Mutating a minibinder against a Microbacterium tetratricopeptide repeat protein

The target is a tetratricopeptide repeat protein from Microbacterium, or possibly one domain of it: MTANIGTPQQKVKFQRAHMLVERKAYDKAEVLFREIVEIDPKSMIGCQASVSYGELLTFTDPDAAQAVLEAAVENMEAYPNEEVLDWDRERAAQLLAALAEA

The starting minibinder is: MTLKEKVVKRLEKFYDRQFKKYGGVSDEDKKRFMKIVTKKVDDYIKKNGLKDSPFGERLILSYVLNNPDVKELFEEYVNR

This is the structural model for those sequences.
Amino acid sequence: MTANIGTPQQKVKFQRAHMLVERKAYDKAEVLFREIVEIDPKSMIGCQASVSYGELLTFTDPDAAQAVLEAAVENMEAYPNEEVLDWDRERAAQLLAALAEA
Amino acid sequence: MTLKEKVVKRLEKFYDRQFKKYGGVSDEDKKRFMKIVTKKVDDYIKKNGLKDSPFGERLILSYVLNNPDVKELFEEYVNR
Repeated sequence: MTANIGTPQQKVKFQRAHMLVERKAYDKAEVLFREIVEIDPKSMIGCQASVSYGELLTFTDPDAAQAVLEAAVENMEAYPNEEVLDWDRERAAQLLAALAEA
Repeated sequence: MTLKEKVVKRLEKFYDRQFKKYGGVSDEDKKRFMKIVTKKVDDYIKKNGLKDSPFGERLILSYVLNNPDVKELFEEYVNR
């Protein structure tokens, strides 16, 4: 089974975006997450970036966060046996549950 | 659990599943492999000053799962 992992460009942006969040450079991190998703939102790394992007959005735009996270969950259904997405599926579910309770 | 413990626990589960796809990998080899992975996780957290957050967790997982040295080591153990 061949999974659409994503591109090296998406991977570099992914690691940089998460490091930017760690350094509280949220505006720059959001730009990179959005770019990853725009390149290929249905790739595995695009799905992973959508979960992180959705998480950032929970702080400023909960309706947009919900939409992004729901799309990510749907897109990850293309990879039912890819264990690398286990964390991302769990995190998206946690975030969606938290949004529903807010 | 600490950031290191959360990530290592998840990586243990992931690699246990990967090793099960191959025959002939001993429990000793699996433990040795995970000791090396754990050190890489610890070193990466310290080098980058990573905080206990979901973004930190995701970053470390990506680092390990895409690490060429870890991939080569895994291949050595499963192809012996």

Every structure and binding outcome described here comes from computational prediction, not from measurement.

Is the binder's K21E+R58V variant predicted to bind more strongly than the starting design? No, it appears to bind far more weakly. In the starting design, K21 in helix 1 forms a salt bridge with target E83, while R58 in helix 3 lies against target F14, H18 and W87 and pairs with D88. The variant has no reliable placement on the target. Glutamate could repel E83, and valine is short and uncharged, so either mutation could be responsible.

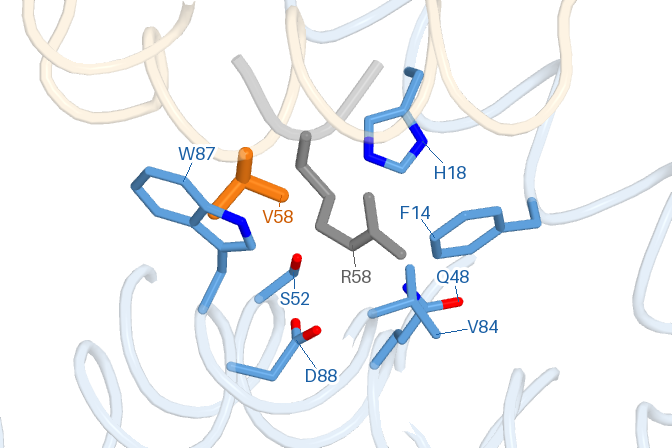
R58V is shown with target F14, H18, W87 and D88, with the old side chain in gray, the new one in orange and target residues in blue. Each close-up shows one of several predicted models, with close polar atoms joined by dashes; some don't hold up in repeat predictions, and the text doesn't count them.

Which direction does the predicted affinity move with R58K? Sharply downward. Lysine keeps the positive charge, yet no dependable binding arrangement emerges. Charge alone is evidently not enough here. Arginine's flat guanidinium group can rest against aromatic rings while hydrogen bonding to a carboxylate, which probably suits the site formed by target F14, H18, W87 and D88.

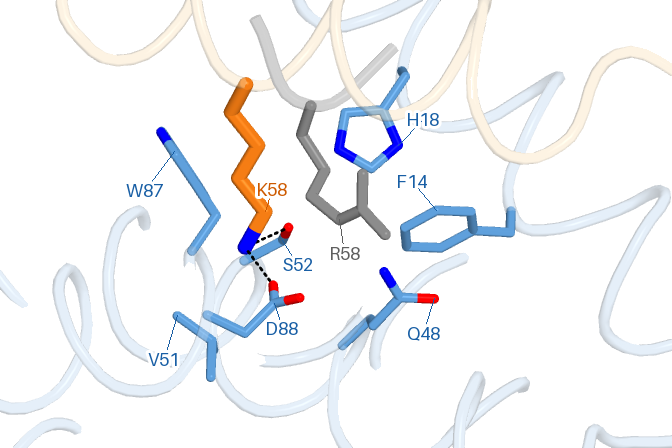
R58K is shown with target F14, H18, W87 and D88.

Does P54D undermine the predicted binding of the best design so far? Yes, severely. Binder P54, at the start of helix 3, nestles against target E55, W87 and R91, and with aspartate the complex becomes uncertain. Proline's compact, rigid ring may be what fits this spot, and a negative charge near target E55 could add to the cost.

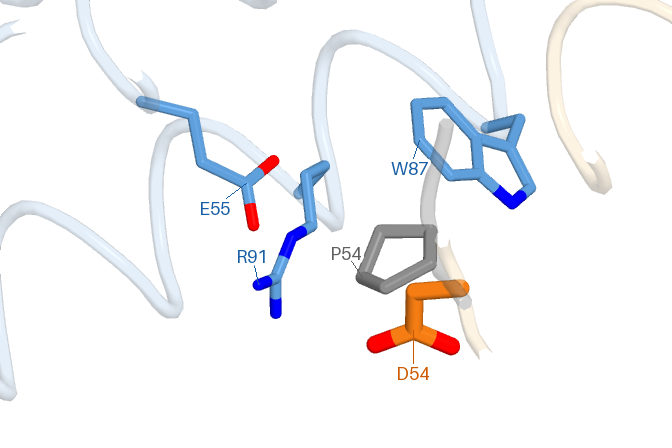
P54D is overlaid on the earlier design's pose, beside target E55, W87 and R91.

Is the Y63S+N66K variant predicted to bind more strongly? No, it appears far weaker. Both positions are in the binder's helix 3, where Y63 only grazes target Q15 and N66 only grazes target K11. Such light contacts do little to explain why the variant finds no clear binding position. The new lysine might repel target K11, or losing the tyrosine might unsettle the binder's own fold.

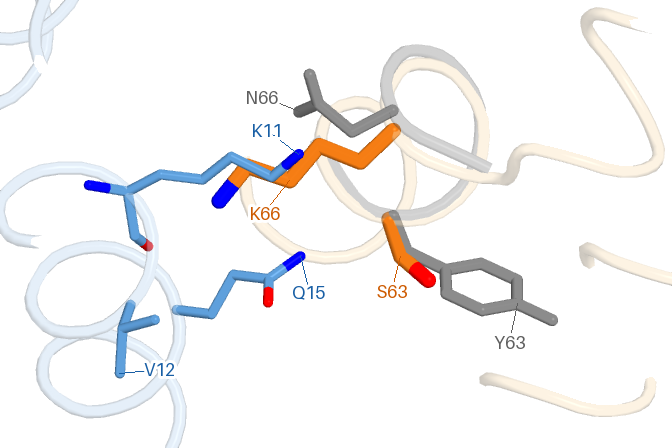
Y63S+N66K is overlaid on the earlier design's pose, near target K11, V12 and Q15.

Which way does the modelled affinity go with K21R+F55H? Steeply down. Binder F55 in helix 3 sits among target H18, V21, S52, E55 and L56, and K21 pairs with target E83. The variant cannot be placed with confidence. Arginine keeps the charge at position 21, while histidine brings polarity into a partly hydrophobic pocket, making F55H the likelier cause, though this pair cannot prove it.

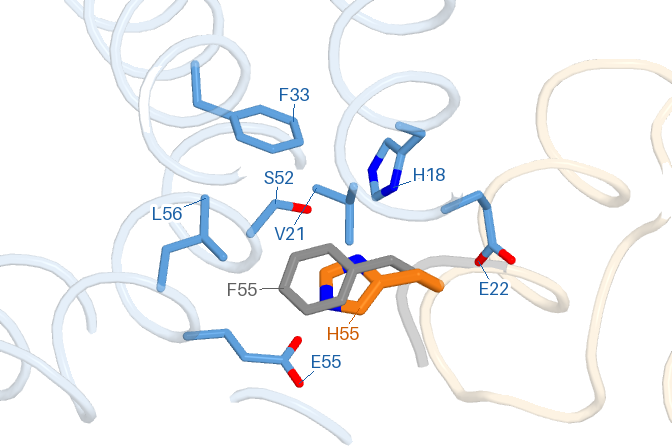
F55H is shown among target H18, V21, S52, E55 and L56.

Does R17H+K21H weaken the binding computed for the best design so far? Yes, greatly. In helix 1, binder R17 leans on target E83 and forms a salt bridge with D86, while K21 pairs with E83. With the histidines, no trustworthy complex is found. Histidine is shorter and mostly neutral at physiological pH, so this acidic patch plausibly needs long, positively charged partners, though the two mutations' shares are unknown.

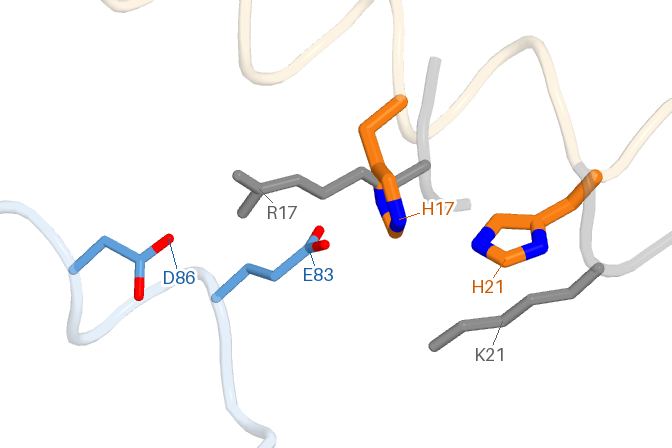
R17H+K21H is shown with target E83 and D86.

Is the L61Y variant expected to bind more tightly? No, it appears to bind much more weakly. Binder L61 in helix 3 rests against target W87, and the tyrosine variant has no well-defined position on the target. An aromatic ring might seem a good partner for tryptophan, but tyrosine is larger and has a polar tip, and it may not fit the space leucine fills.

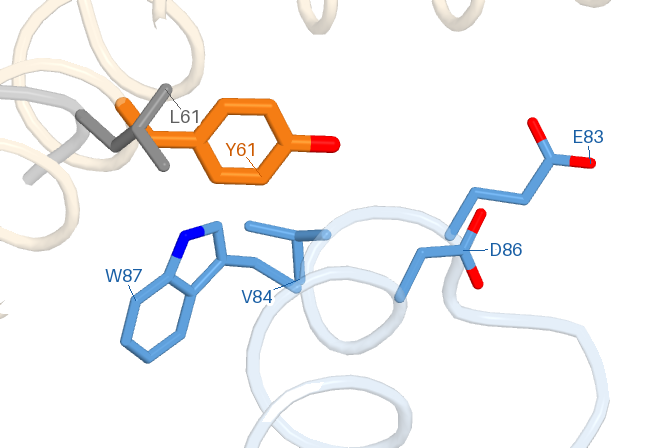
L61Y is shown with target E83, V84, D86 and W87.

Where does S53L+R58L take the predicted affinity? A long way down. Binder S53, in the loop before helix 3, hydrogen bonds to target E22, and R58 pairs with target D88. Leucine side chains can supply neither interaction, and the model no longer settles on a binding mode. Since even R58K was costly, losing the arginine may be sufficient, which leaves the effect of S53L unclear.

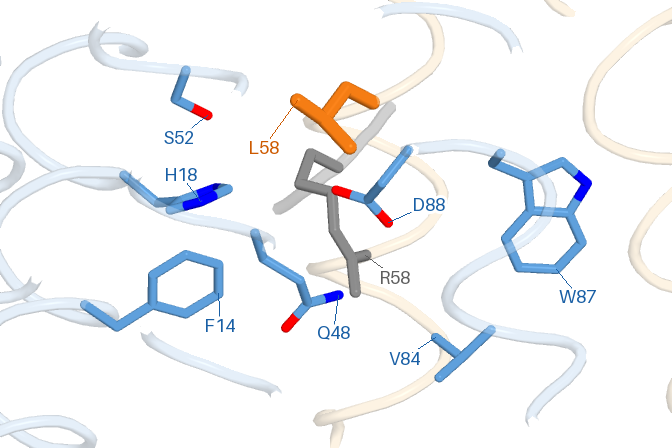
R58L is shown with target F14, H18, W87 and D88.

Does Q18M+L50A erode the predicted binding of the best design so far? Yes, heavily. Binder Q18 in helix 1 just brushes target E83, and L50 in the loop lies against target E22. The variant's placement is unreliable. Alanine gives up most of leucine's contact surface, and methionine removes a polar group near an acid, so either could matter.

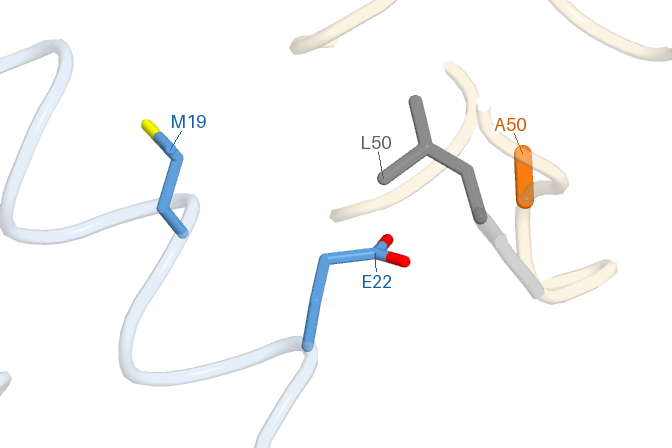
L50A is shown with target M19 and E22.

Is the K51M+R58Y variant predicted to be a stronger binder? No, it appears far weaker. Binder K51, in the loop, hydrogen bonds to target E22 through its backbone, which methionine could in principle still do. Tyrosine at position 58 offers a ring to the target's aromatic residues but no charge for D88. No convincing complex forms, in keeping with every other replacement of R58, although K51M may contribute.

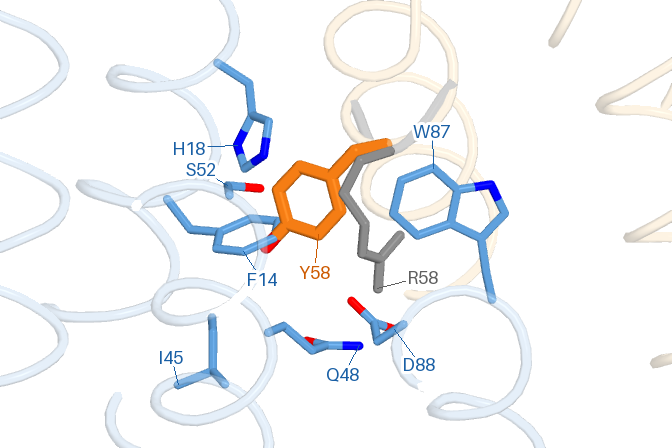
R58Y is overlaid on the earlier design's pose, with target F14, H18, W87 and D88.

Which direction does the computed affinity move with F55H alone? Far downward. Without K21R, the histidine still leaves the binder with no secure position, so it is enough to account for the earlier result with K21R+F55H. The pocket lined by target H18, V21 and L56 seems to need phenylalanine's nonpolar ring, perhaps because burying histidine's nitrogens is costly.

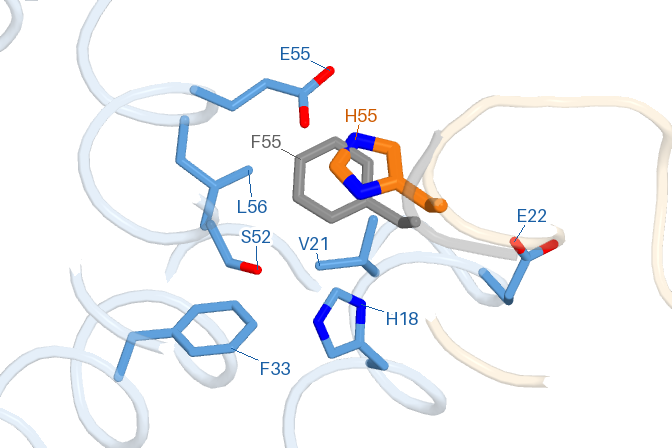
F55H is shown with target H18, V21, F33 and L56.

Does N48S+K51R undercut the modelled binding of the best design so far? Yes, by a wide margin. Binder N48 in helix 2 touches target M19, and the backbone of K51 bonds to target E22. The variant yields no dependable arrangement. Serine may be too short to reach M19, but these contacts do not readily explain so large a loss from two mild mutations.

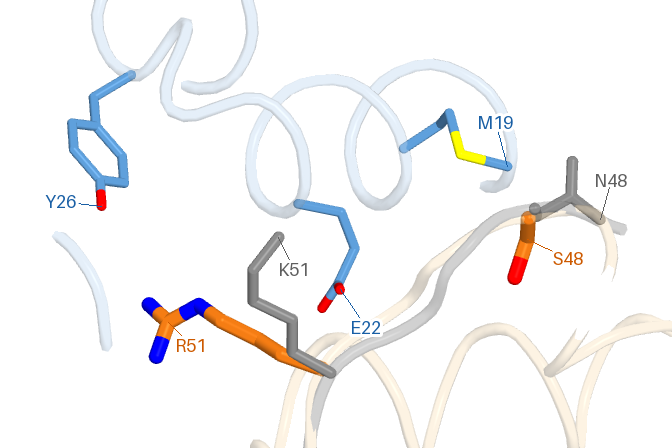
N48S+K51R is overlaid on the earlier design's pose, near target M19, E22 and Y26.

Is the K21R+E57R variant predicted to bind more strongly? No, it appears to bind far more weakly. Binder E57 in helix 3 both lies against target W87 and hydrogen bonds to it, and the variant's position on the target is uncertain. Arginine cannot accept a hydrogen bond as glutamate does, whereas K21R keeps a charge suited to target E83. Suspicion falls on E57R, though it is not tested alone.

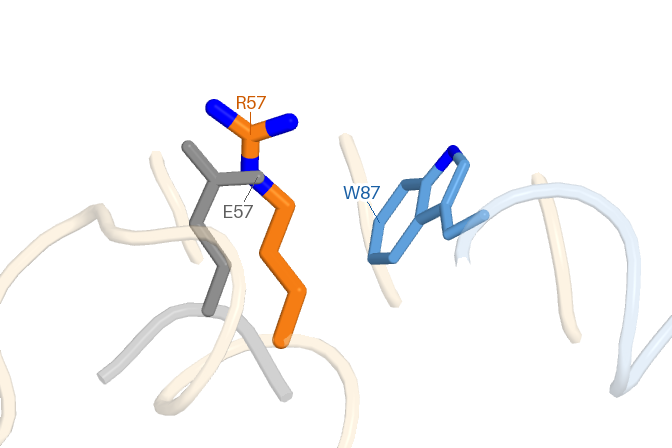
E57R is shown with target W87.

Which way does K51T move the predicted affinity? Upward. Binder T51 keeps the backbone hydrogen bond to target E22 and adds another through its side chain. Threonine holds a hydroxyl close to the backbone, which methionine and arginine do not, and this probably helps the loop grip the glutamate. K51T is carried forward in the new best design so far.

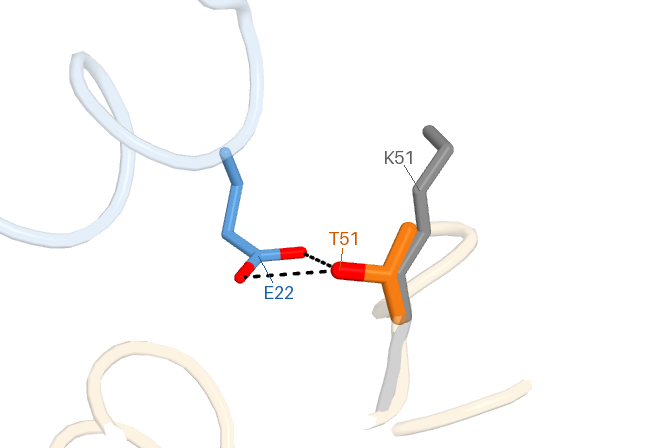
K51T is shown with target E22.

Does adding P54I undermine the predicted binding of the best design so far? Yes, badly. The binder shifts, and I54 meets target Y26 and F59 in place of proline's partners E55, W87 and R91. Binder Y44 gains a hydrogen bond to target E22, and binder L59 reaches target V21 and E22. However, binder N48 loses target M19, L50 loses E22, and the backbone bond from T51 to E22 disappears. With both a charged and a hydrophobic replacement faring poorly, proline's shape seems to be what matters.

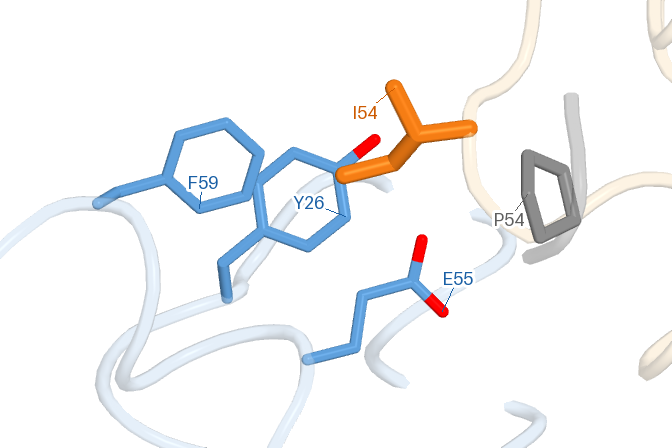
P54I is shown with target Y26, E55 and F59, with the old binder overlaid on the new pose.

Is the variant with Q18E added predicted to bind more strongly? No, it appears to bind more weakly. Binder Q18 makes only glancing contact with target E83, but glutamate puts a negative charge close to that acid. The two side chains are nearly the same size, so repulsion is the likely reason. Glutamine stays.

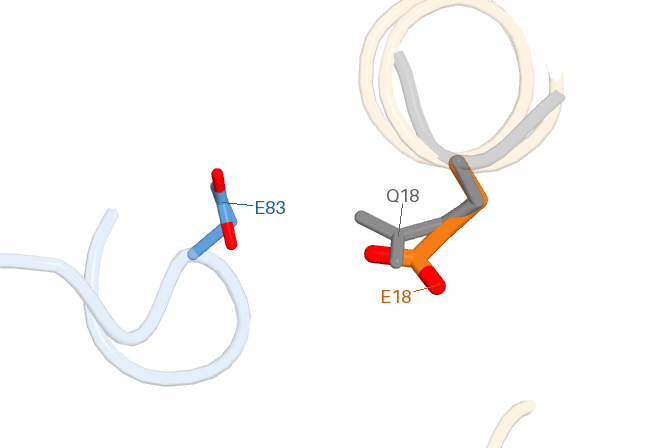
Q18E is shown with target E83.

In which direction does the modelled affinity move with K21R+N67D? Up. Binder R21 keeps the salt bridge to target E83 and adds a hydrogen bond to the backbone of target N81. Elsewhere, binder Y63 settles against target Q15. Position 67, in a loop, has no lasting target contact before or after. Arginine's reach is a plausible source of the gain, but D67 could act indirectly. The result also suggests that K21R was not the trouble when paired with E57R. Both mutations join K51T in the best design so far.

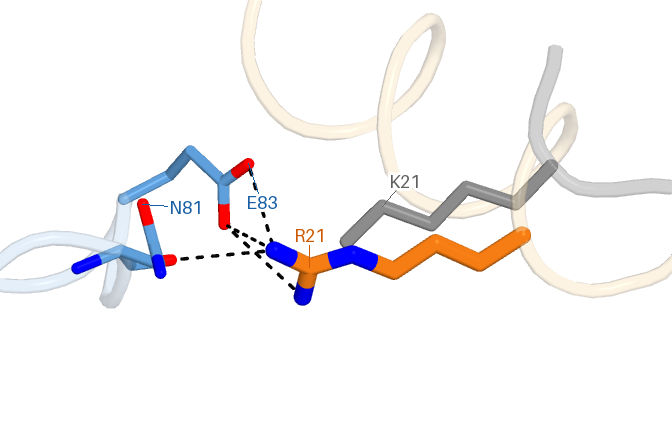
K21R is shown with target N81 and E83.

Does R10F+N66D undermine the predicted binding of the best design so far? No, it builds on it. In helix 1, binder R10 touched target W87 and paired with E90, while F10 gives up that salt bridge and lies against D86 and W87. In helix 3, N66 only skimmed target K11 and Q15, while D66 rests against K11 and forms a salt bridge with it. Binder P54 loses its contact with target W87. A ring beside tryptophan and an acid beside lysine both make chemical sense, and the latter fits the poor showing of Y63S+N66K, but neither can take sole credit. Both are kept.

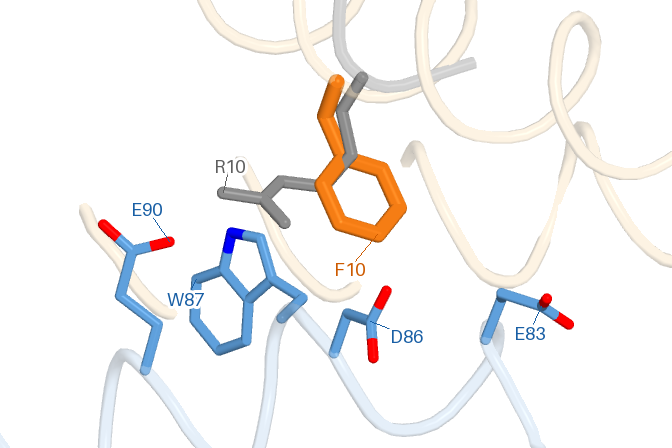
R10F is shown with target E83, D86, W87 and E90.

The best design overall carries R10F+K21R+K51T+N66D+N67D. It has a confidently modelled interface and is predicted to bind far more strongly than the starting design.

Its sequence is: MTLKEKVVKFLEKFYDRQFKRYGGVSDEDKKRFMKIVTKKVDDYIKKNGLTDSPFGERLILSYVLDDPDVKELFEEYVNR

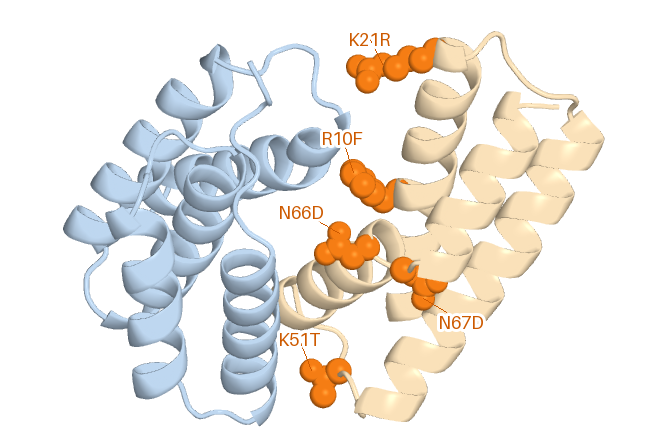
The final complex shows the target in pale blue and the binder in pale orange, with side chains that differ from the start as orange spheres.

For this target, the predictions favor keeping the core of the binder's helix 3 intact: proline at 54, phenylalanine at 55 in the pocket around target H18, V21 and L56, arginine at 58 between the target's aromatic rings and D88, and leucine at 61 against target W87. Each resists even a single mutation among those tried. Glutamate at 57 also looks worth keeping for its hydrogen bond to target W87.

Around that core, the predictions favor matching the target's polar groups. Target E22 suits small hydroxyl-bearing residues in the binder's loop, threonine at 51 and probably serine at 53, with leucine at 50 alongside. The acidic patch at target E83 and D86 suits arginines at binder positions 17 and 21 and a neutral glutamine at 18, which hydrogen bonds to E83 in the final model. Phenylalanine at 10 beside target W87 and aspartate at 66 facing target K11 are favored as a pair.

The predictions argue against placing like charges near target E83 or K11, putting histidine in the pocket that holds binder F55, enlarging L61 to tyrosine, replacing P54, or treating lysine as a substitute for R58.